Designing a minibinder against a STAS/SEC14 domain protein

The target is a STAS/SEC14 domain-containing protein from Polyangiaceae, and the sequence here may be just one domain of it.

Target: MEIVYDQPAVVMGWRPPVLVVWWKQSPTLPVVLQVNERGAKIMQGHPGGTIFIVLTSADHGAPERAAANALGQQARALEKHILAHAFIIEGQGLKAGAIRATVKTLHSLTRVIFPWIIAATPEEGILWVARKAKFLSEEEALVILADVKDMKAKAAKG

Our 92-residue starting binder: SEKMIYKLFKKLLKKIKKAPPEEIDDLMDGVEILIEASDAKGNAKKQAKILKKAYKKYKDYPEMKSFLKAAKKVIKELEKEGKKQKKSGGKN

The two are predicted to dock like this:
Amino acid sequence: MEIVYDQPAVVMGWRPPVLVVWWKQSPTLPVVLQVNERGAKIMQGHPGGTIFIVLTSADHGAPERAAANALGQQARALEKHILAHAFIIEGQGLKAGAIRATVKTLHSLTRVIFPWIIAATPEEGILWVARKAKFLSEEEALVILADVKDMKAKAAKG
Amino acid sequence: SEKMIYKLFKKLLKKIKKAPPEEIDDLMDGVEILIEASDAKGNAKKQAKILKKAYKKYKDYPEMKSFLKAAKKVIKELEKEGKKQKKSGGKN
């Protein structure tokens, strides 16, 4: 997986047709605007569509409301370029479940046409792309899982 | 106590799902208060104090009557729990 953006708060990785955005910290508006600009260039430059994977942690809490709004606006703006979206929010317990339920509720209000999931683990989210949404083979999904593990291991030294 | 706060959370999310777009930010303020209360796990007195902020915020909203009734019950239970913690565990 090619690392196309690497910052203290976020890492973006690209293995066509899969774009991975890993939030290491709670998203803020300035960083979201940078991620959105770079993501738009990648998605618009890749005819045939993109699988959009976002990875974050419930331990980051809720993002800034302006940042959350900008992420939602971008998803709708790029709706035609997205084949499937996996939103992975890691964390255990009822707090993490509440955060995932909040995101699911807000995401359902966008009424985007692409299939999506709110998942608790990279395995759940990425394998859903293969098994339910059927935009990856299971073998391709396992490669993306390995890429995500490598990305997290490499960037954890920040 | 986590289950009680989560139940409030689900009630608030139901309101958000049906709300006009201009009302979502106001309801998200309540979500943030509930997350803050969840972060205070282990300190029932503090959790009750935080939840009183949500009660106060929505007390004059007719459409929030069900949420307010549930929040009042949870606040009361946390205050009871807080008295037990103070009696057995000290002042922290």

The site is mostly helical. It runs along the target from Leu94 to Leu109, with Lys95 at one end and Arg65 nearby, and the binder's first two helices lie against it. Every structure and binding effect below is predicted from computer models, not measured. Each round mutates the parent sequence, meaning the best design so far.

Problem: Is binding lost with F9V?

Solution: No, the prediction is a large gain. In the binder's first helix, Val9 rests on the target's Ala98 just as Phe9 does. New contacts appear elsewhere: binder Leu13, Val31 and Ile35 reach target Thr105, Thr102 and Ile99, respectively. Removing the bulky ring probably lets both helices settle closer. F9V joins the parent sequence.

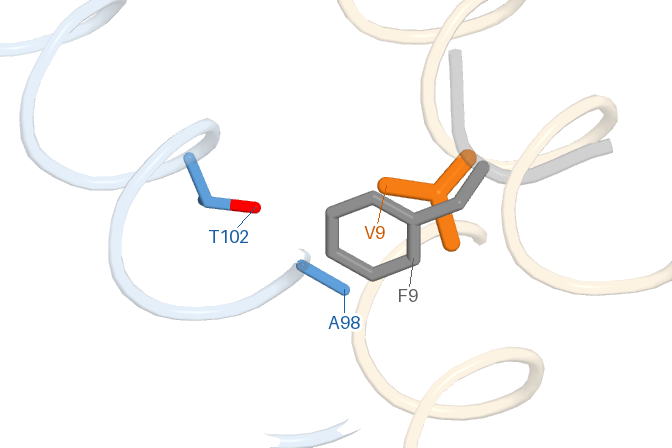
F9V near target Ala98 and Thr102, with the old side chain gray, the new one orange and the target's residues blue. Throughout, dashed lines are the polar contacts of just the one model drawn; some don't hold up in repeat predictions, and the text doesn't count them.

Problem: Would the E2W/Y6M/L13Q/I16T variant bind less well than the parent sequence?

Solution: Yes, far less well in the model, which cannot place it confidently. All four positions lie on the first helix and touch the target in the parent. Polar replacements for binder Leu13 and Ile16 may suit the target's Ala101, Thr102 and Thr105 poorly, but no single mutation can be blamed.

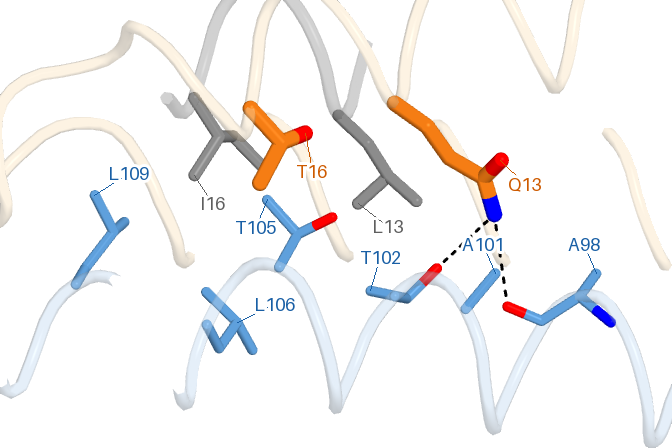
L13Q and I16T near target Ala101, Thr102 and Thr105.

Problem: Does the binder bind better with P20D/M28F/I35N/Y58L?

Solution: No, predicted binding is much worse. In the binder's second helix, Phe28 keeps methionine's contact with target Leu106 but trades Thr102 for Leu109. Polar Asn35 gives up isoleucine's packing on target Ile99 and only grazes Ala98 and Thr102, a plausible cost. Binder positions 20 and 58 make no stable contact before or after.

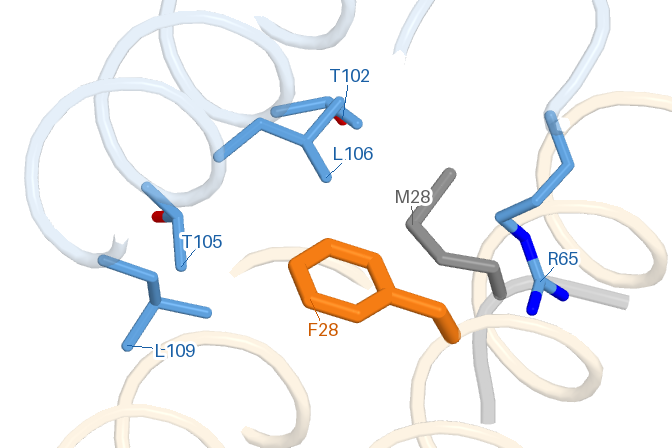
M28F near target Thr102, Leu106 and Leu109.

Problem: How does E2D/I35L affect recognition of the target?

Solution: Predicted recognition suffers. The binder's shorter Asp2 hardly reaches target Leu94, which Glu2 lies against, while Leu35 keeps the contact with target Ile99. Binder Val9 and Ser38 also lose touch with target Ala98 and Lys95, suggesting a shifted fit. The parent stays.

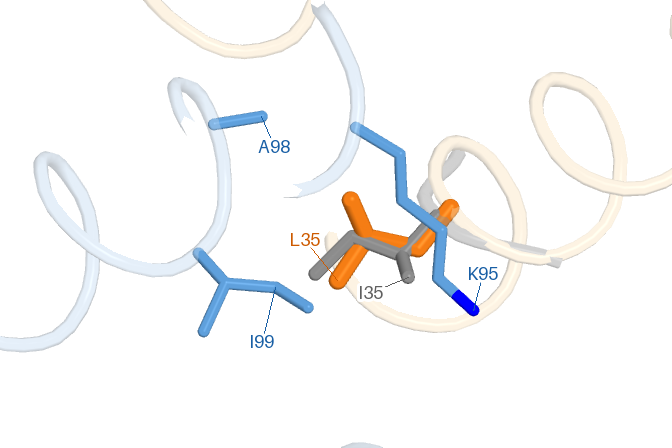
I35L near target Ala98 and Ile99.

Problem: Is binding lost with D39Y/K41E?

Solution: No, it is predicted to improve greatly. In the second helix, binder Tyr39 gives up aspartate's salt bridge to target Lys95, but packs against Lys95 and Ile99 and hydrogen-bonds to the backbone of target Ala58. In the following loop, binder Glu41 takes over the salt bridge, where lysine has no lasting contact. The pair seems to add packing while keeping the charge partnership, and both mutations are carried forward.

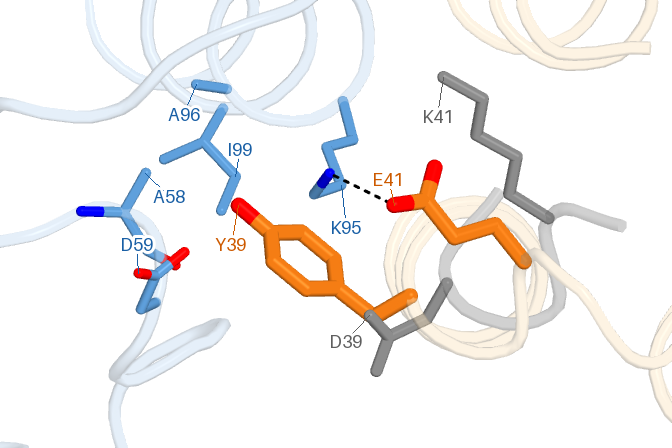
D39Y and K41E near target Ala58, Lys95 and Ile99.

Problem: Would E2Y/K3R/V9E/V31S bind less well than the parent sequence?

Solution: Yes, it is expected to be far weaker, and its placement is uncertain. In the parent, binder Glu2 and Lys3 touch target Leu94, while Val9 and Val31 cover target Ala98 and Thr102. Swapping those valines for charged and polar side chains probably undermines nonpolar packing.

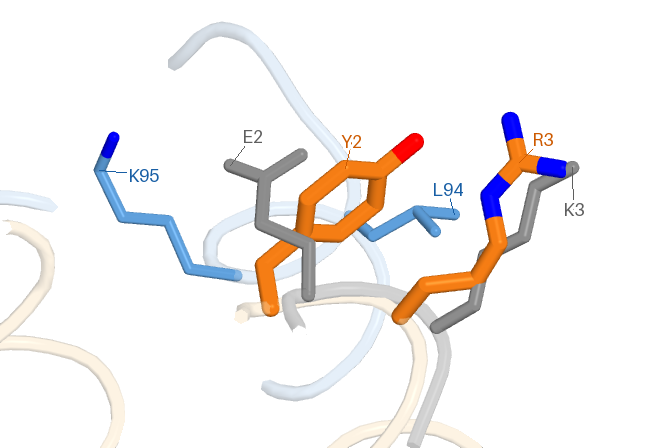
E2Y and K3R near target Leu94 and Lys95, laid onto the parent's pose.

Problem: Does the binder bind better with E2M/V9L/L13K/I24W?

Solution: No, the model rates it far worse and finds no reliable pose. L13K is a suspect, putting a charge where leucine spans target Ala101, Thr102 and Thr105. Bulky tryptophan also replaces binder Ile24, which only brushes target Leu109. The effects of E2M and V9L cannot be separated from these.

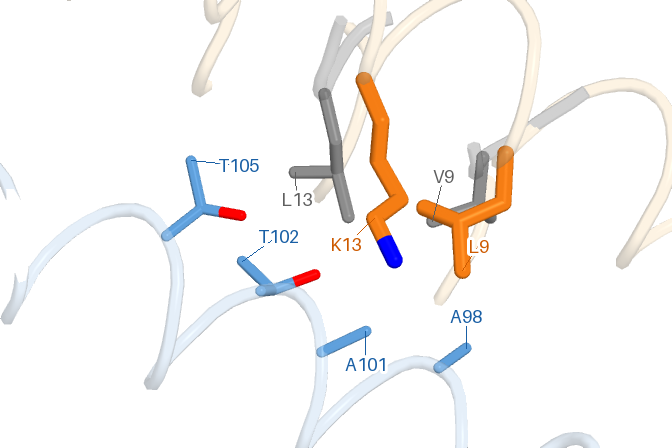
V9L and L13K near target Ala98, Ala101, Thr102 and Thr105, laid onto the parent's pose.

Problem: What does Y6K/L13A/Y39W/E41R do to recognition?

Solution: Predicted recognition falls sharply, with no dependable pose. The binder loses Tyr6, which covers target Leu94, Gly97 and Ala98, along with most of the Leu13 side chain and the Tyr39 hydroxyl. Its Arg41 would also bring a positive charge toward target Lys95. Any of these could hurt.

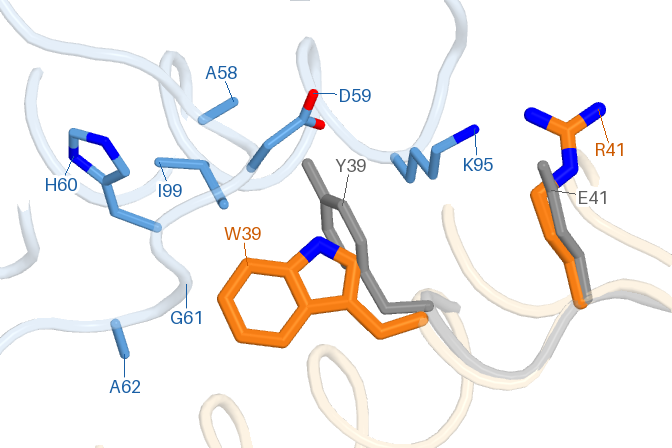
Y39W and E41R near target Ala58, Lys95 and Ile99, laid onto the parent's pose.

Problem: Is binding lost with I35L/S38A?

Solution: Yes, predicted binding declines steeply. Binder Leu35 touches target Ala98 as well as Ile99, but Ala38 lacks serine's contact with target Lys95. Binder Val31 and Glu41 also lose packing on target Thr102 and Lys95, while Tyr39 gains target Gly61. The second helix may sit less snugly, though these shifts hardly explain so large a drop.

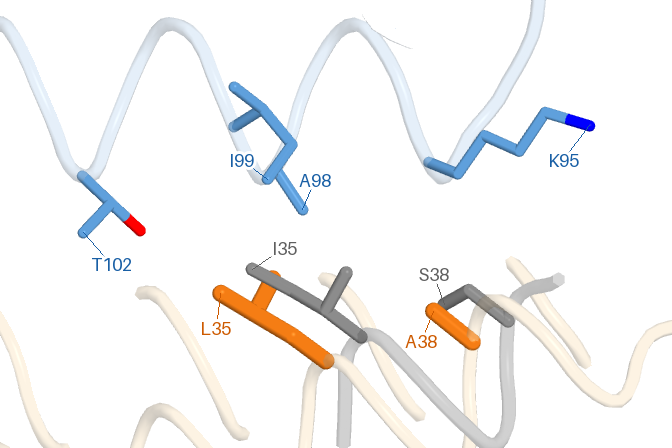
I35L and S38A near target Lys95, Ala98 and Ile99.

Problem: Would I24E/D29N bind less well than the parent sequence?

Solution: Yes, much less well by prediction, and the pose is in doubt. D29N removes the charge behind a salt bridge to target Arg65, and I24E puts a charge near the greasy target Leu109. Either second-helix change could be responsible.

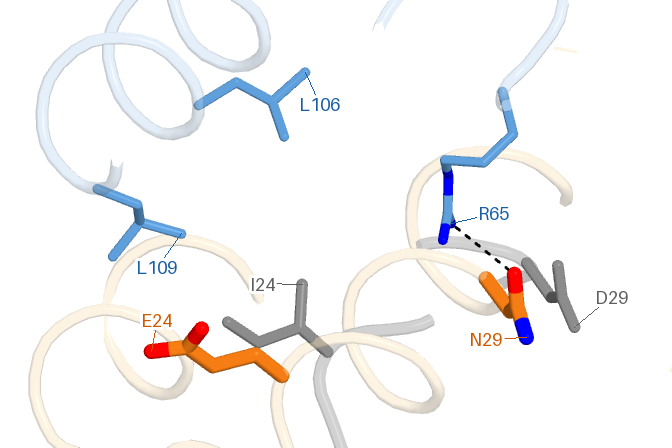
I24E and D29N near target Arg65, Leu106 and Leu109.

Problem: Does the binder bind better with E2D/L13V/D29Q/I35M?

Solution: No, computed binding is far worse, without a trustworthy pose. The binder's shorter Val13 may not span target Ala101, Thr102 and Thr105, and neutral Gln29 cannot form a salt bridge with target Arg65. The binder side chains facing target Leu94 and Ile99 change too, so the cause stays open.

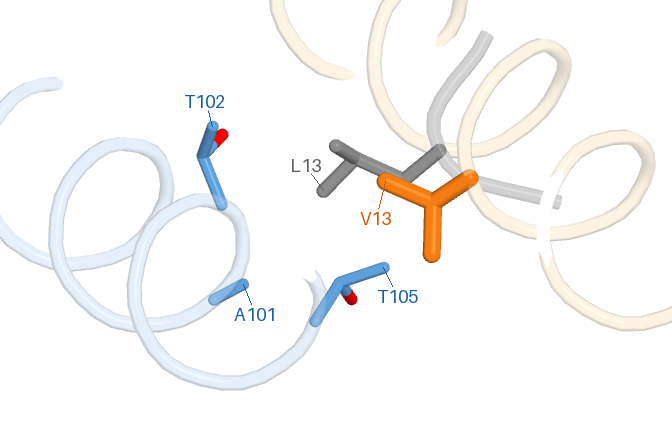
L13V near target Ala101, Thr102 and Thr105.

Problem: How well is the target recognised with I16L/K17V/I24A/S38G?

Solution: Far less well, the model predicts, and it settles on no clear pose. In the parent, binder Ile16 and Lys17 both lean on target Thr105, and Ser38 on target Lys95. Smaller side chains at 17, 24 and 38 may thin the interface, and glycine could loosen the second helix.

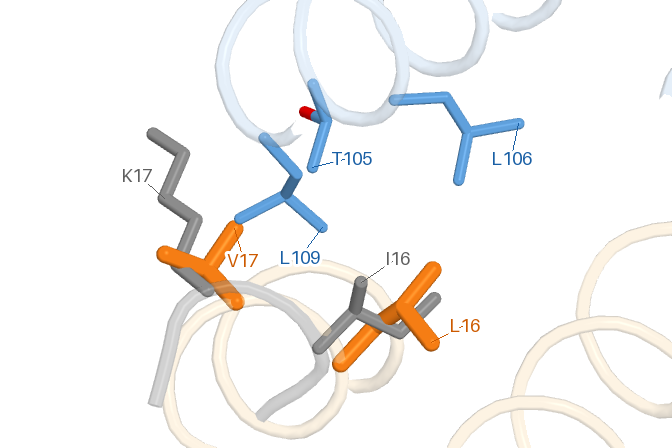
I16L and K17V near target Thr105, Leu106 and Leu109, laid onto the parent's pose.

Problem: Is binding lost with Y6R/V9W/D29Q/V31H?

Solution: Yes, a large loss is predicted, with the placement unresolved. Binder Trp9 returns a big ring to the spot over target Ala98 where valine outperforms phenylalanine. Crowding is plausible, but the other mutations also disturb side chains facing target Gly97, Arg65 and Thr102.

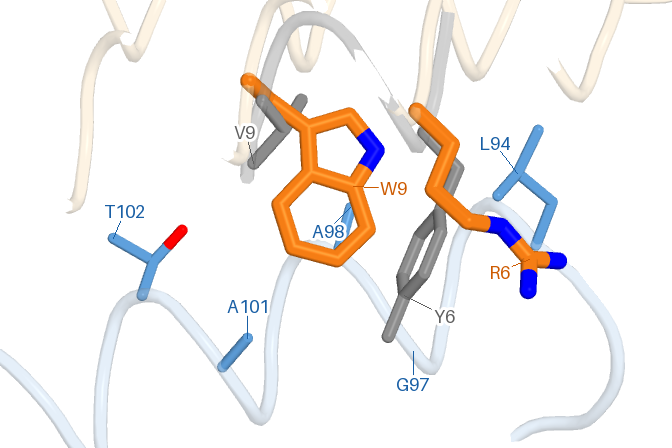
V9W and Y6R near target Leu94, Gly97 and Ala98.

Problem: Would K17L/V31Y bind less well than the parent sequence?

Solution: Yes, it is modelled as far weaker, with no convincing pose. Binder Val31 fits against target Thr102, where tyrosine may be too large. Replacing binder Lys17, which touches target Thr105, could also contribute.

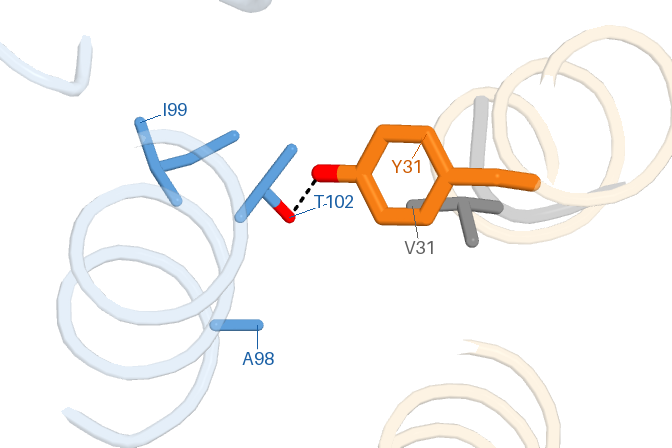
V31Y near target Ala98, Ile99 and Thr102.

Problem: Does the binder bind better with D29V/Y39D?

Solution: No, the prediction is much worse. Binder Val29 loses the salt bridge to target Arg65. Binder Asp39 pairs with target Lys95 again, but lacks tyrosine's contacts with target Ala58 and Ile99. Binder Glu41 moves from target Lys95 to Leu94, so the two acids apparently do not add up.

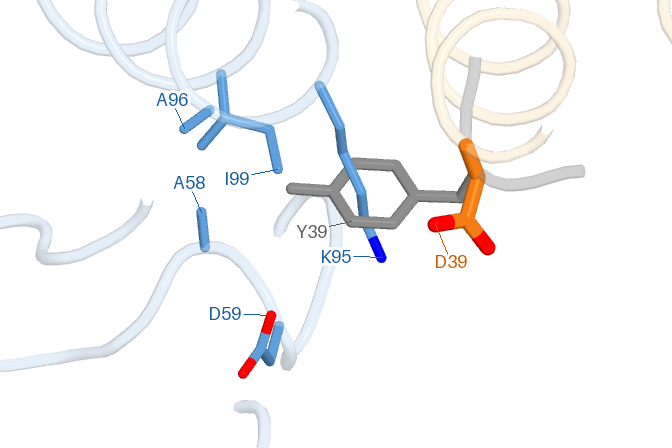
Y39D near target Ala58, Lys95 and Ile99.

Problem: What is the effect of V9L/I16M/I35L/S38A on recognition?

Solution: Predicted recognition improves. Binder Leu9 stays on target Ala98, and Met16 reaches target Leu109 where isoleucine touches Thr105. Binder Leu35 covers target Ala98 and Ile99, and Ala38 shifts from target Lys95 to Leu94. Since I35L/S38A alone fares badly on this same parent, V9L, I16M or both make the difference, perhaps by reseating the first helix. All four are kept.

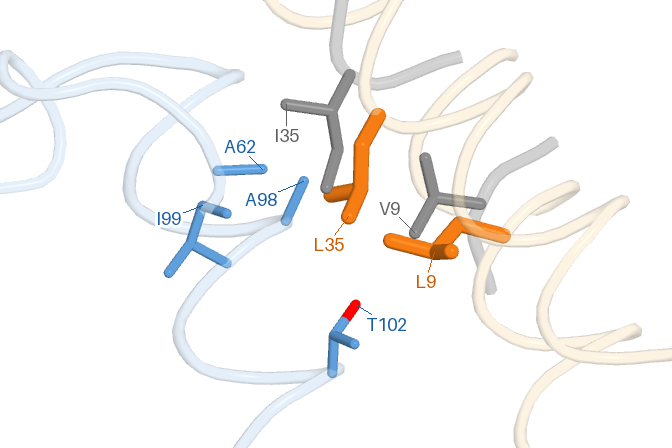
I35L and V9L near target Ala98, Ile99 and Thr102.

That variant is the best design overall. It carries F9L/I16M/I35L/S38A/D39Y/K41E relative to the start, is predicted to bind far better, and has a confidently modelled interface.

Final binder: SEKMIYKLLKKLLKKMKKAPPEEIDDLMDGVEILLEAAYAEGNAKKQAKILKKAYKKYKDYPEMKSFLKAAKKVIKELEKEGKKQKKSGGKN

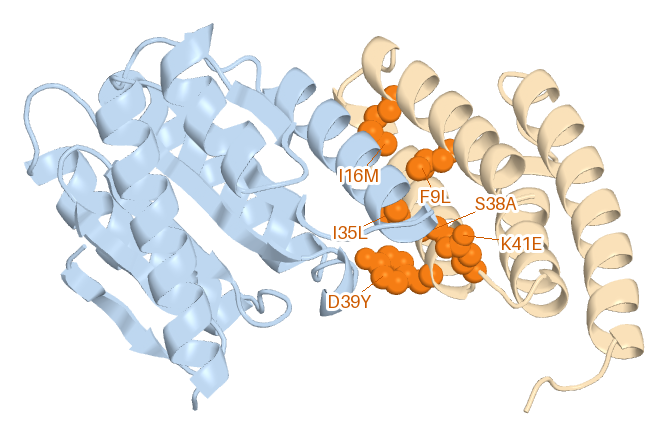
The final complex, with the target pale blue, the binder pale orange and side chains that differ from the start as orange spheres.

What does this target want? The predictions favor nonpolar side chains of moderate size along its helix. Binder Leu9 and Leu35 meet target Ala98, with Leu35 also on Ile99. Binder Leu13 spans target Ala101, Thr102 and Thr105, Val31 sits on Thr102, and Met28 and Met16 reach Leu106 and Leu109.

Tyrosine is favored at two binder positions: Tyr6 lies over the target's small Gly97, Ala98 and Ala101, and Tyr39 packs on Lys95 and Ile99 while bonding to the Ala58 backbone. Acids at binder positions 25, 29 and 32 pair with target Arg65. Binder Glu41 ends up bonding to the backbone of target Leu94, a residue that Glu2, Ile5 and Ala38 also touch.

The predictions argue against large rings at binder positions 9 and 31, polar or smaller replacements for Leu13, asparagine at 35, and removing the charge at 29. Only F9V is tested alone, so the other preferences are inferred from combinations, and a pair that hurts by itself can still belong in a better design.